Client: How does a helical binder grip a site where greasy side chains lie among lysines, arginines and acids? My target is an HPt domain-containing protein from Alteromonadaceae.

The target sequence is MSTNLPILNYDFALNQLGGNEALLSKMLGRFVDEFANVPAEIISLVQAHDIKNAKMKVHTVKGISGNIGLQALFDCATRFDVELRSGEASAAILEEFSKLIDNTCLEIQQMEHKEPPELQLTASTLPPEKCKSDLIVRLKRNEFIDDDTLLNLIAGLRLTESDAKHLIQLIEELQYPQAITKIEENT

The starting minibinder is MKKIEKLRKILLEIKKIERILDKLETASNKFFYRIEKVAEEIGASPDTFDILDYISNKFDFFFFLLRVFLEDLREEGIEELKEEEEEEEEEE

Backbone model:
Amino acid sequence: MSTNLPILNYDFALNQLGGNEALLSKMLGRFVDEFANVPAEIISLVQAHDIKNAKMKVHTVKGISGNIGLQALFDCATRFDVELRSGEASAAILEEFSKLIDNTCLEIQQMEHKEPPELQLTASTLPPEKCKSDLIVRLKRNEFIDDDTLLNLIAGLRLTESDAKHLIQLIEELQYPQAITKIEENT
Amino acid sequence: MKKIEKLRKILLEIKKIERILDKLETASNKFFYRIEKVAEEIGASPDTFDILDYISNKFDFFFFLLRVFLEDLREEGIEELKEEEEEEEEEE
């Protein structure tokens, strides 16, 4: 049987969104941002025998891809979901799923002429004490902190990569008191 | 001043709404997991699983659509905040 489903059925996808091309473009872009790393996450979960969480991730990809016209991926994710229900994850279907995620993301990016954004901590020239005081003041005032400002201030704290990642997560989840405590304890 | 402070409060509110959506999605995942387990235990028909799968896929799609909407709204607010901050700096 043929498995030559299109990577993206554009007309189907556009119809699902009432003809809104701008919305479709944004949804496809977010798909890349959110799901490009999912195969690596699933591989880790399967290696850890965490089939429940692997199934949850595959099911999410299945539901989204089916509704936004990513038909080759939807077909593969459907078969993968069935395997995970039985508690198994063959190497063959995991490889197929990974390739389809990569090819899907590549096709979307080529349509949009976008490179995926990468978050990088850049070296800061500000003294660590100034970065610390500025960040703590913003957190105590319960301010919104944009991503560029957040990354610059955290880079200036000179934390380990693990501690910086945890601090970013606390602030993004609005756990400001916990973030202040972590800053004060690790700087 | 008051306009910049209002925008920051609005942007923070959008982030709080995103956290509510996280909780709703978690609850939805638990809901479908439990229903699927029940259907398996009673030996439900293939048609029952097809219906459950159809509904579950729609929920995943709508959560994804809501996240795109909220992200777009937040980005619009961030652009407006940056414009107001630049205007205030130029006036001083």

Consultant: It has to cover the nonpolar surface while accommodating the charges. Every structure and outcome here is computed, with no experimental confirmation.

Client: Would changing binder leucine 11 to phenylalanine, aspartate 53 to lysine and valine 68 to alanine compromise its hold?

Consultant: Yes, severely, the prediction says. No reliable pose emerges, so the causes are inferred. Alanine would shrink Val68's contact with target Lys26, Met27 and Arg30, and Lys53 would turn a salt bridge with target Lys62 into repulsion.

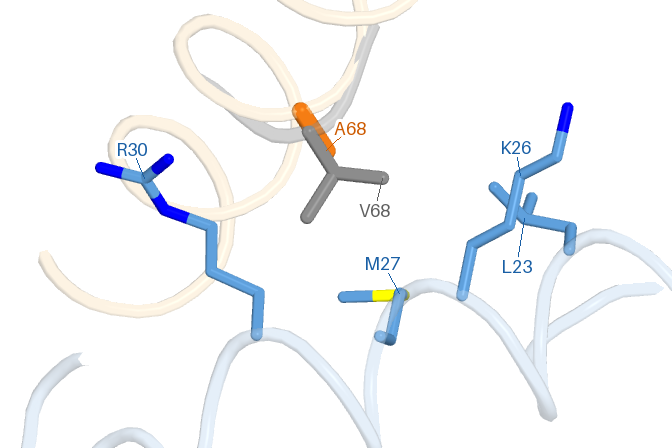
Valine 68 to alanine, overlaid on the earlier pose near target Lys26, Met27 and Arg30, with the old side chain gray, the new orange and the target blue. Dashes in these pictures mark polar contacts in a single prediction; the description keeps to bonds found in a majority of the models.

Client: Is the glutamate 36 to aspartate candidate worse than the current lead?

Consultant: No, it is predicted to be equivalent. The shorter acid loses salt bridges to target Lys55 and Arg85, suggesting they contribute little. The starting design stays.

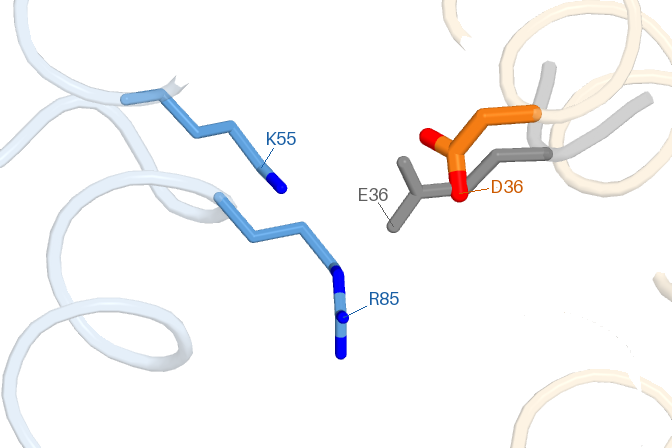
Glutamate 36 to aspartate, with target Lys55 and Arg85.

Client: Does arginine 67 to glutamine improve or worsen binding?

Consultant: Neither; it looks neutral in the model. Glutamine replaces a like-charge encounter with target Arg30 by a hydrogen bond, but that earns it no place in the lead.

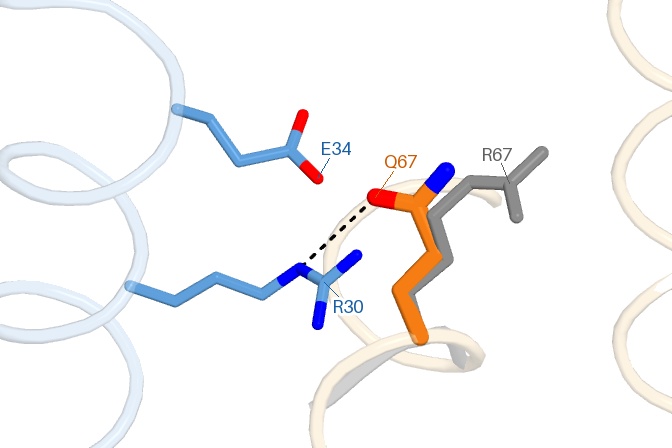
Arginine 67 to glutamine, with target Arg30 and Glu34.

Client: Is the binder improved by tyrosine 33 to glutamine, asparagine 57 to histidine, phenylalanine 64 to isoleucine and arginine 74 to methionine?

Consultant: Apparently not; predicted binding worsens, and the pose is uncertain. In the lead, Phe64 on the second helix nestles among target Met27, Arg30, Phe31, Phe35 and Ile64. Isoleucine may fill that space poorly, though the other substitutions could share the blame.

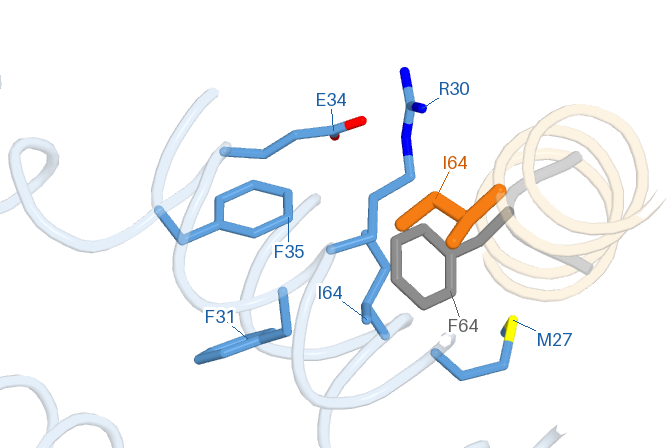
Phenylalanine 64 to isoleucine, with target Met27, Phe31, Phe35 and Ile64.

Client: I'm tempted to drop the candidate with lysine 3 to methionine, lysine 15 to serine and leucine 65 to arginine. Would I miss a better binder?

Consultant: Yes, keep it; it is predicted to bind better and becomes the current lead. The contacts don't explain why. Position 3 stays off the interface, Ser15 gives up a salt bridge to target Glu172, and Arg65 keeps leucine's contact with target Met27 but not Leu23.

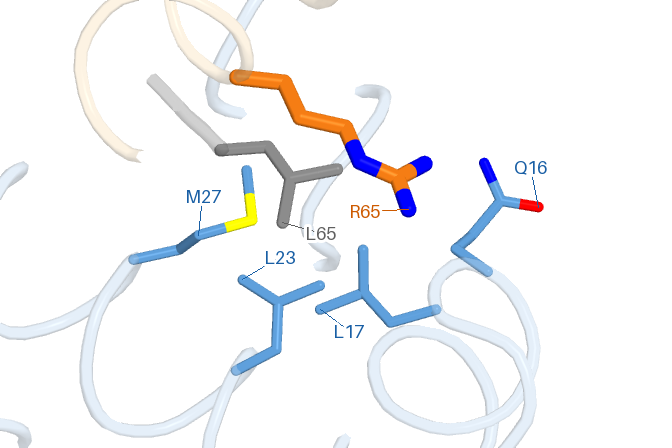
Leucine 65 to arginine, with target Gln16, Leu17, Leu23 and Met27.

Client: Would tyrosine 33 to phenylalanine, serine 56 to aspartate, phenylalanine 64 to leucine and arginine 65 to isoleucine weaken the grip?

Consultant: Yes, probably by a lot, and the model finds no convincing placement. Leucine removes the ring at position 64, while aspartate may disturb Ser56's hydrogen bond to target His59. Neither effect is isolated.

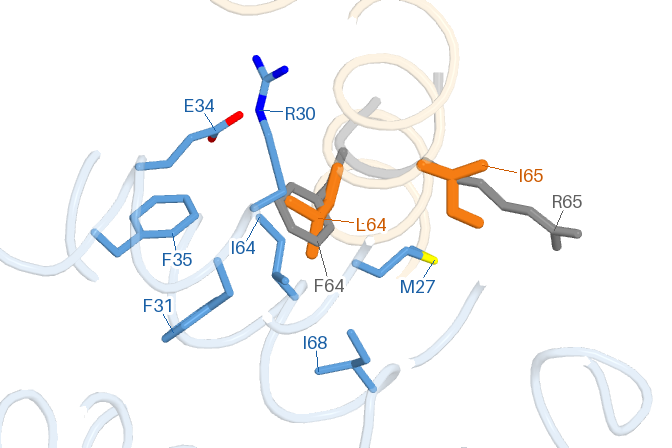
Phenylalanine 64 to leucine and arginine 65 to isoleucine, overlaid on the earlier pose near target Met27, Phe31 and Ile68.

Client: Is a candidate with leucine 12 to lysine, asparagine 57 to aspartate, lysine 58 to tyrosine and arginine 74 to lysine worse than the current lead?

Consultant: Yes, it is computed to be worse. Asp57 gains a salt bridge to target Lys62, but Tyr58 only grazes target Asn67, to which lysine hydrogen-bonds. Binder Tyr33 and Glu36 also lose contacts. Those losses may outweigh the gain.

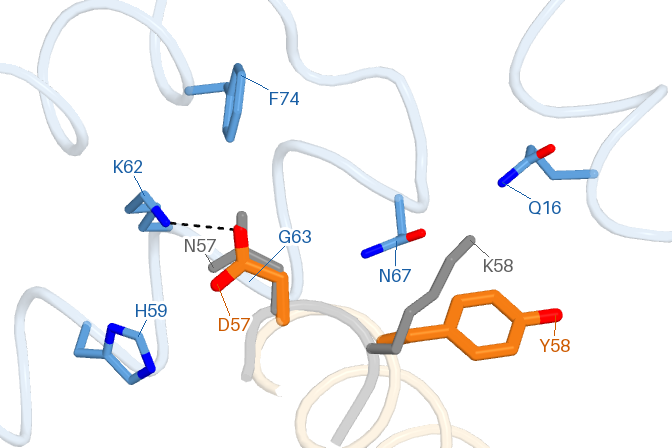
Asparagine 57 to aspartate and lysine 58 to tyrosine, with target Lys62, Gly63 and Asn67.

Client: Which way does binding go with serine 56 to arginine, lysine 58 to arginine, arginine 67 to glutamine and valine 68 to asparagine?

Consultant: Sharply down in the prediction, with no trustworthy pose. Arg56 may crowd target His59, and Asn68 puts a polar amide where valine meets target Met27. Gln67 also forfeits a salt bridge that Arg67 makes to target Glu34 in this lead.

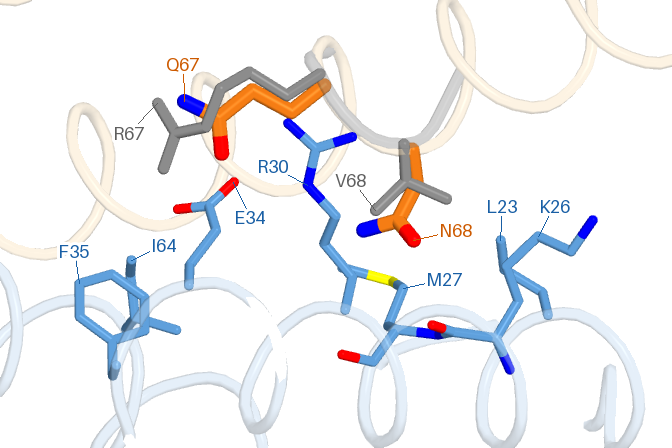
Valine 68 to asparagine and arginine 67 to glutamine, overlaid on the earlier pose near target Met27, Arg30 and Glu34.

Client: Does arginine 67 to glutamate make a better binder?

Consultant: It appears not; modelled binding weakens. Glutamate pairs with target Arg30 but puts like charge beside target Glu34, arginine's partner. Between those opposite charges, an acid seems less welcome than arginine or, in the starting design, neutral glutamine.

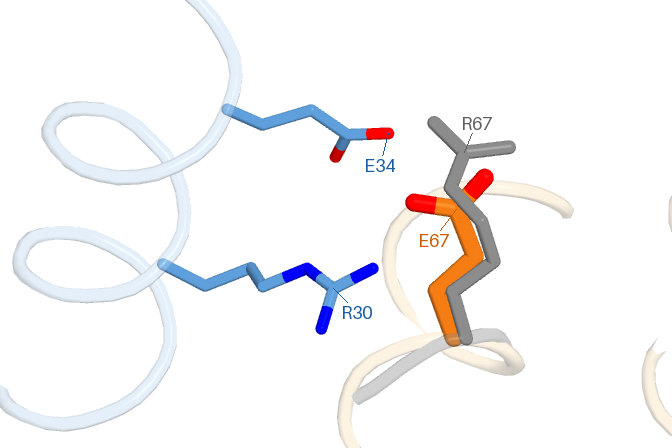
Arginine 67 to glutamate, with the old binder overlaid on the new pose, near target Arg30 and Glu34.

Client: If I leave arginine 65 to glutamine off the panel, do I lose a better binder?

Consultant: No, drop it; predicted binding declines. Glutamine still touches target Met27, but binder Glu75 loses its salt bridge to target Lys26, and Tyr33 and Asp60 shed contacts. Arginine's length or charge may help seat the helix.

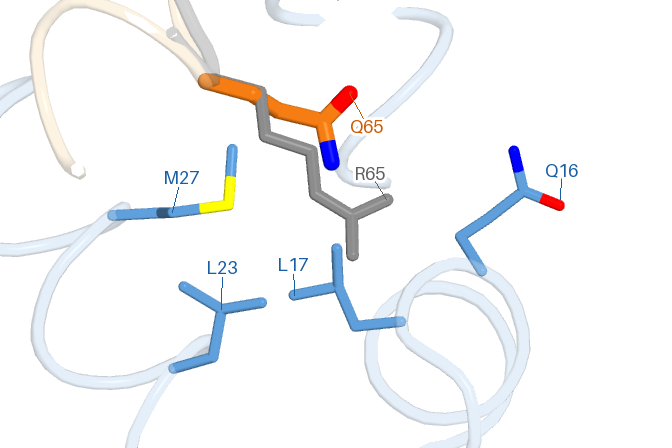
Arginine 65 to glutamine, with target Gln16, Leu17, Leu23 and Met27.

Client: Would glutamate 80 to arginine loosen the hold?

Consultant: Unlikely; the model expects it to tighten, making this the current lead. Neither side chain, on the second helix, touches the target consistently, so contacts offer no explanation.

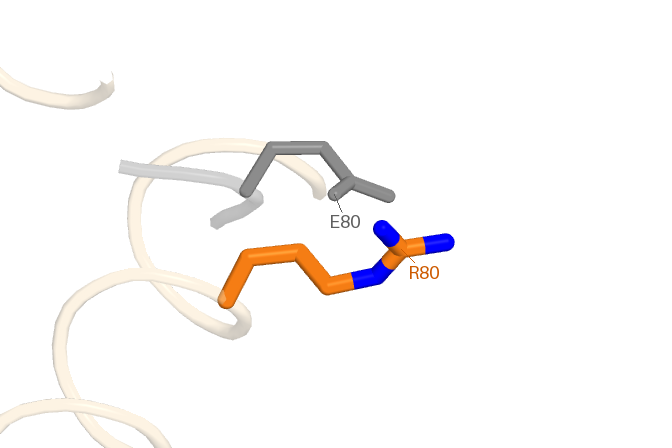
Glutamate 80 to arginine, with no target residue near enough to draw.

Client: Does the candidate with serine 15 to arginine, arginine 19 to lysine and tyrosine 33 to leucine fall below the current lead?

Consultant: Yes, it is predicted to bind less well. Yet on the first helix, Arg15 gains contact with target Phe144 and Leu174, Lys19 meets target Glu173, and Leu33 keeps tyrosine's partners, target Lys52, Lys55 and Met56. Perhaps leucine covers them less fully, but the contacts don't settle it.

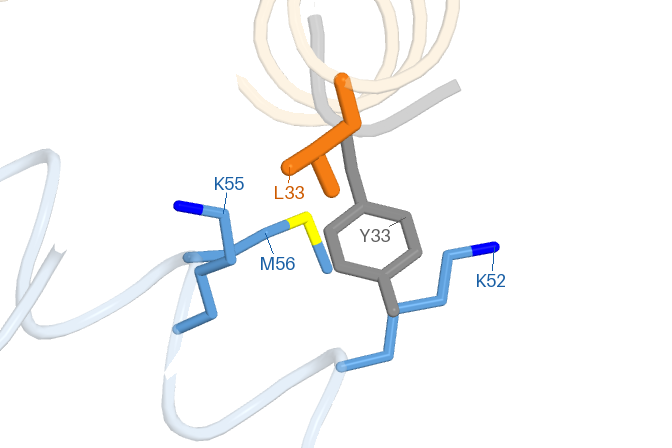
Tyrosine 33 to leucine, with target Lys52, Lys55 and Met56.

Client: Do asparagine 57 to aspartate, aspartate 60 to alanine, aspartate 72 to glutamate and glutamate 85 to aspartate help or hurt?

Consultant: They help, by prediction, and all four enter the current lead. Asp57 takes over from binder Asp53 in pairing with target Lys62. Ala60 loses a hydrogen bond to target His59 but may spare the cost of burying an acid against target Gly63. Glu72 touches target Lys26 without the former salt bridge, and Asp85 brushes target Phe144. Binder Arg8 also gains hydrogen bonds to target Asn142 and the Leu174 backbone. Asp57 appears in a weaker candidate too, so it cannot claim the credit alone.

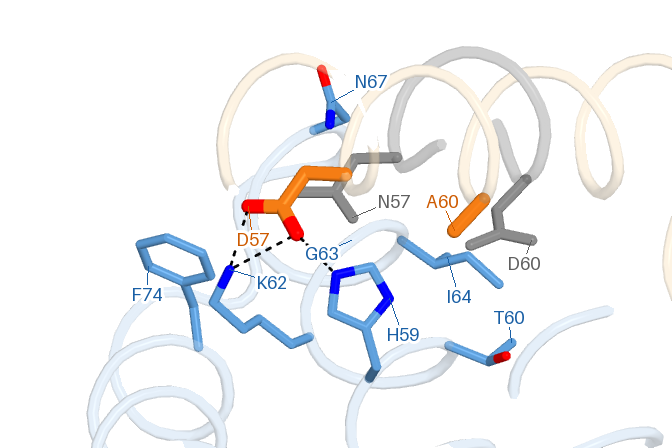
Asparagine 57 to aspartate and aspartate 60 to alanine, with target His59, Lys62 and Gly63.

Client: Is the binder improved by arginine 8 to asparagine, leucine 11 to isoleucine, phenylalanine 64 to tryptophan and glutamate 72 to alanine?

Consultant: It seems not; predicted binding falls steeply, leaving no dependable pose. Tryptophan may overfill Phe64's pocket, asparagine may be too short for Arg8's hydrogen bonds, and alanine would probably miss target Lys26.

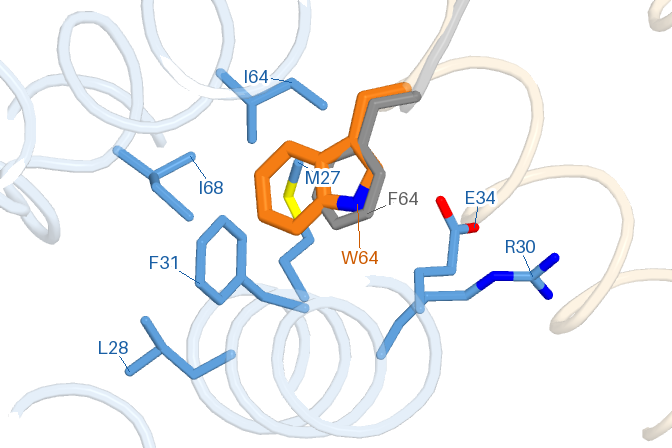
Phenylalanine 64 to tryptophan, overlaid on the earlier pose near target Met27, Phe31 and Ile64.

Client: I'm inclined to skip leucine 21 to phenylalanine. Would that mean missing a better binder?

Consultant: No, skip it; computed binding declines. Neither residue has a lasting target contact, but binder Phe61 loses touch with target Ile68. The larger ring may shift the binder's helices.

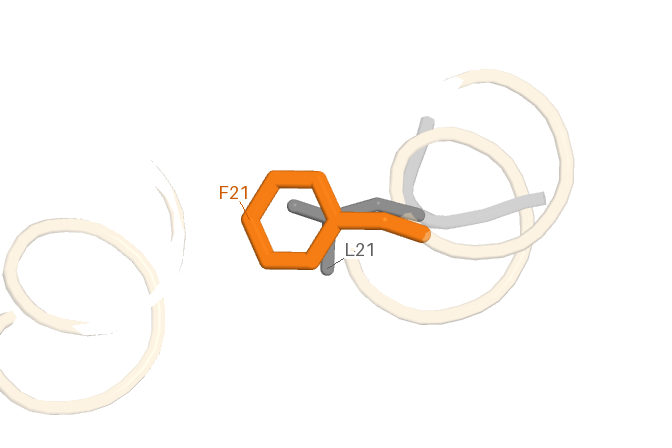
Leucine 21 to phenylalanine, with no target residue close enough to show.

Client: Which design comes out best?

Consultant: The current lead, whose predicted interface is confident and far better than the start. It carries Met3, Ser15, Asp57, Ala60, Arg65, Glu72, Arg80 and Asp85.

Its sequence is MKMIEKLRKILLEISKIERILDKLETASNKFFYRIEKVAEEIGASPDTFDILDYISDKFAFFFFRLRVFLEELREEGIERLKEEDEEEEEEE

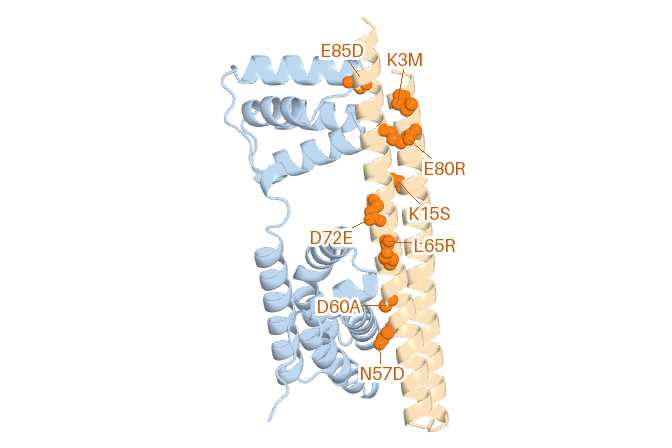
The final complex, with the target pale blue, the binder pale orange and substituted side chains as orange spheres.

Client: So what does this target want?

Consultant: The predictions favor a nonpolar core of binder Phe61, Phe64 and Val68 around target Met27. Every candidate replacing Phe64 or Val68 fares worse, though always alongside other substitutions. The same caveat applies to Tyr33 against target Met56, small Ser56 against target His59, and Lys58 against target Asn67.

Around that core, they favor arginine over glutamine at 65, arginine over glutamate at 67 and, tentatively, Asp57 with Ala60 beside target Lys62 and Gly63. Away from the interface, they prefer Arg80 and disfavor phenylalanine at 21. Avoid resizing the core side chains or making them polar, and don't assume a new salt bridge strengthens predicted binding, since its neighbors can cancel the gain.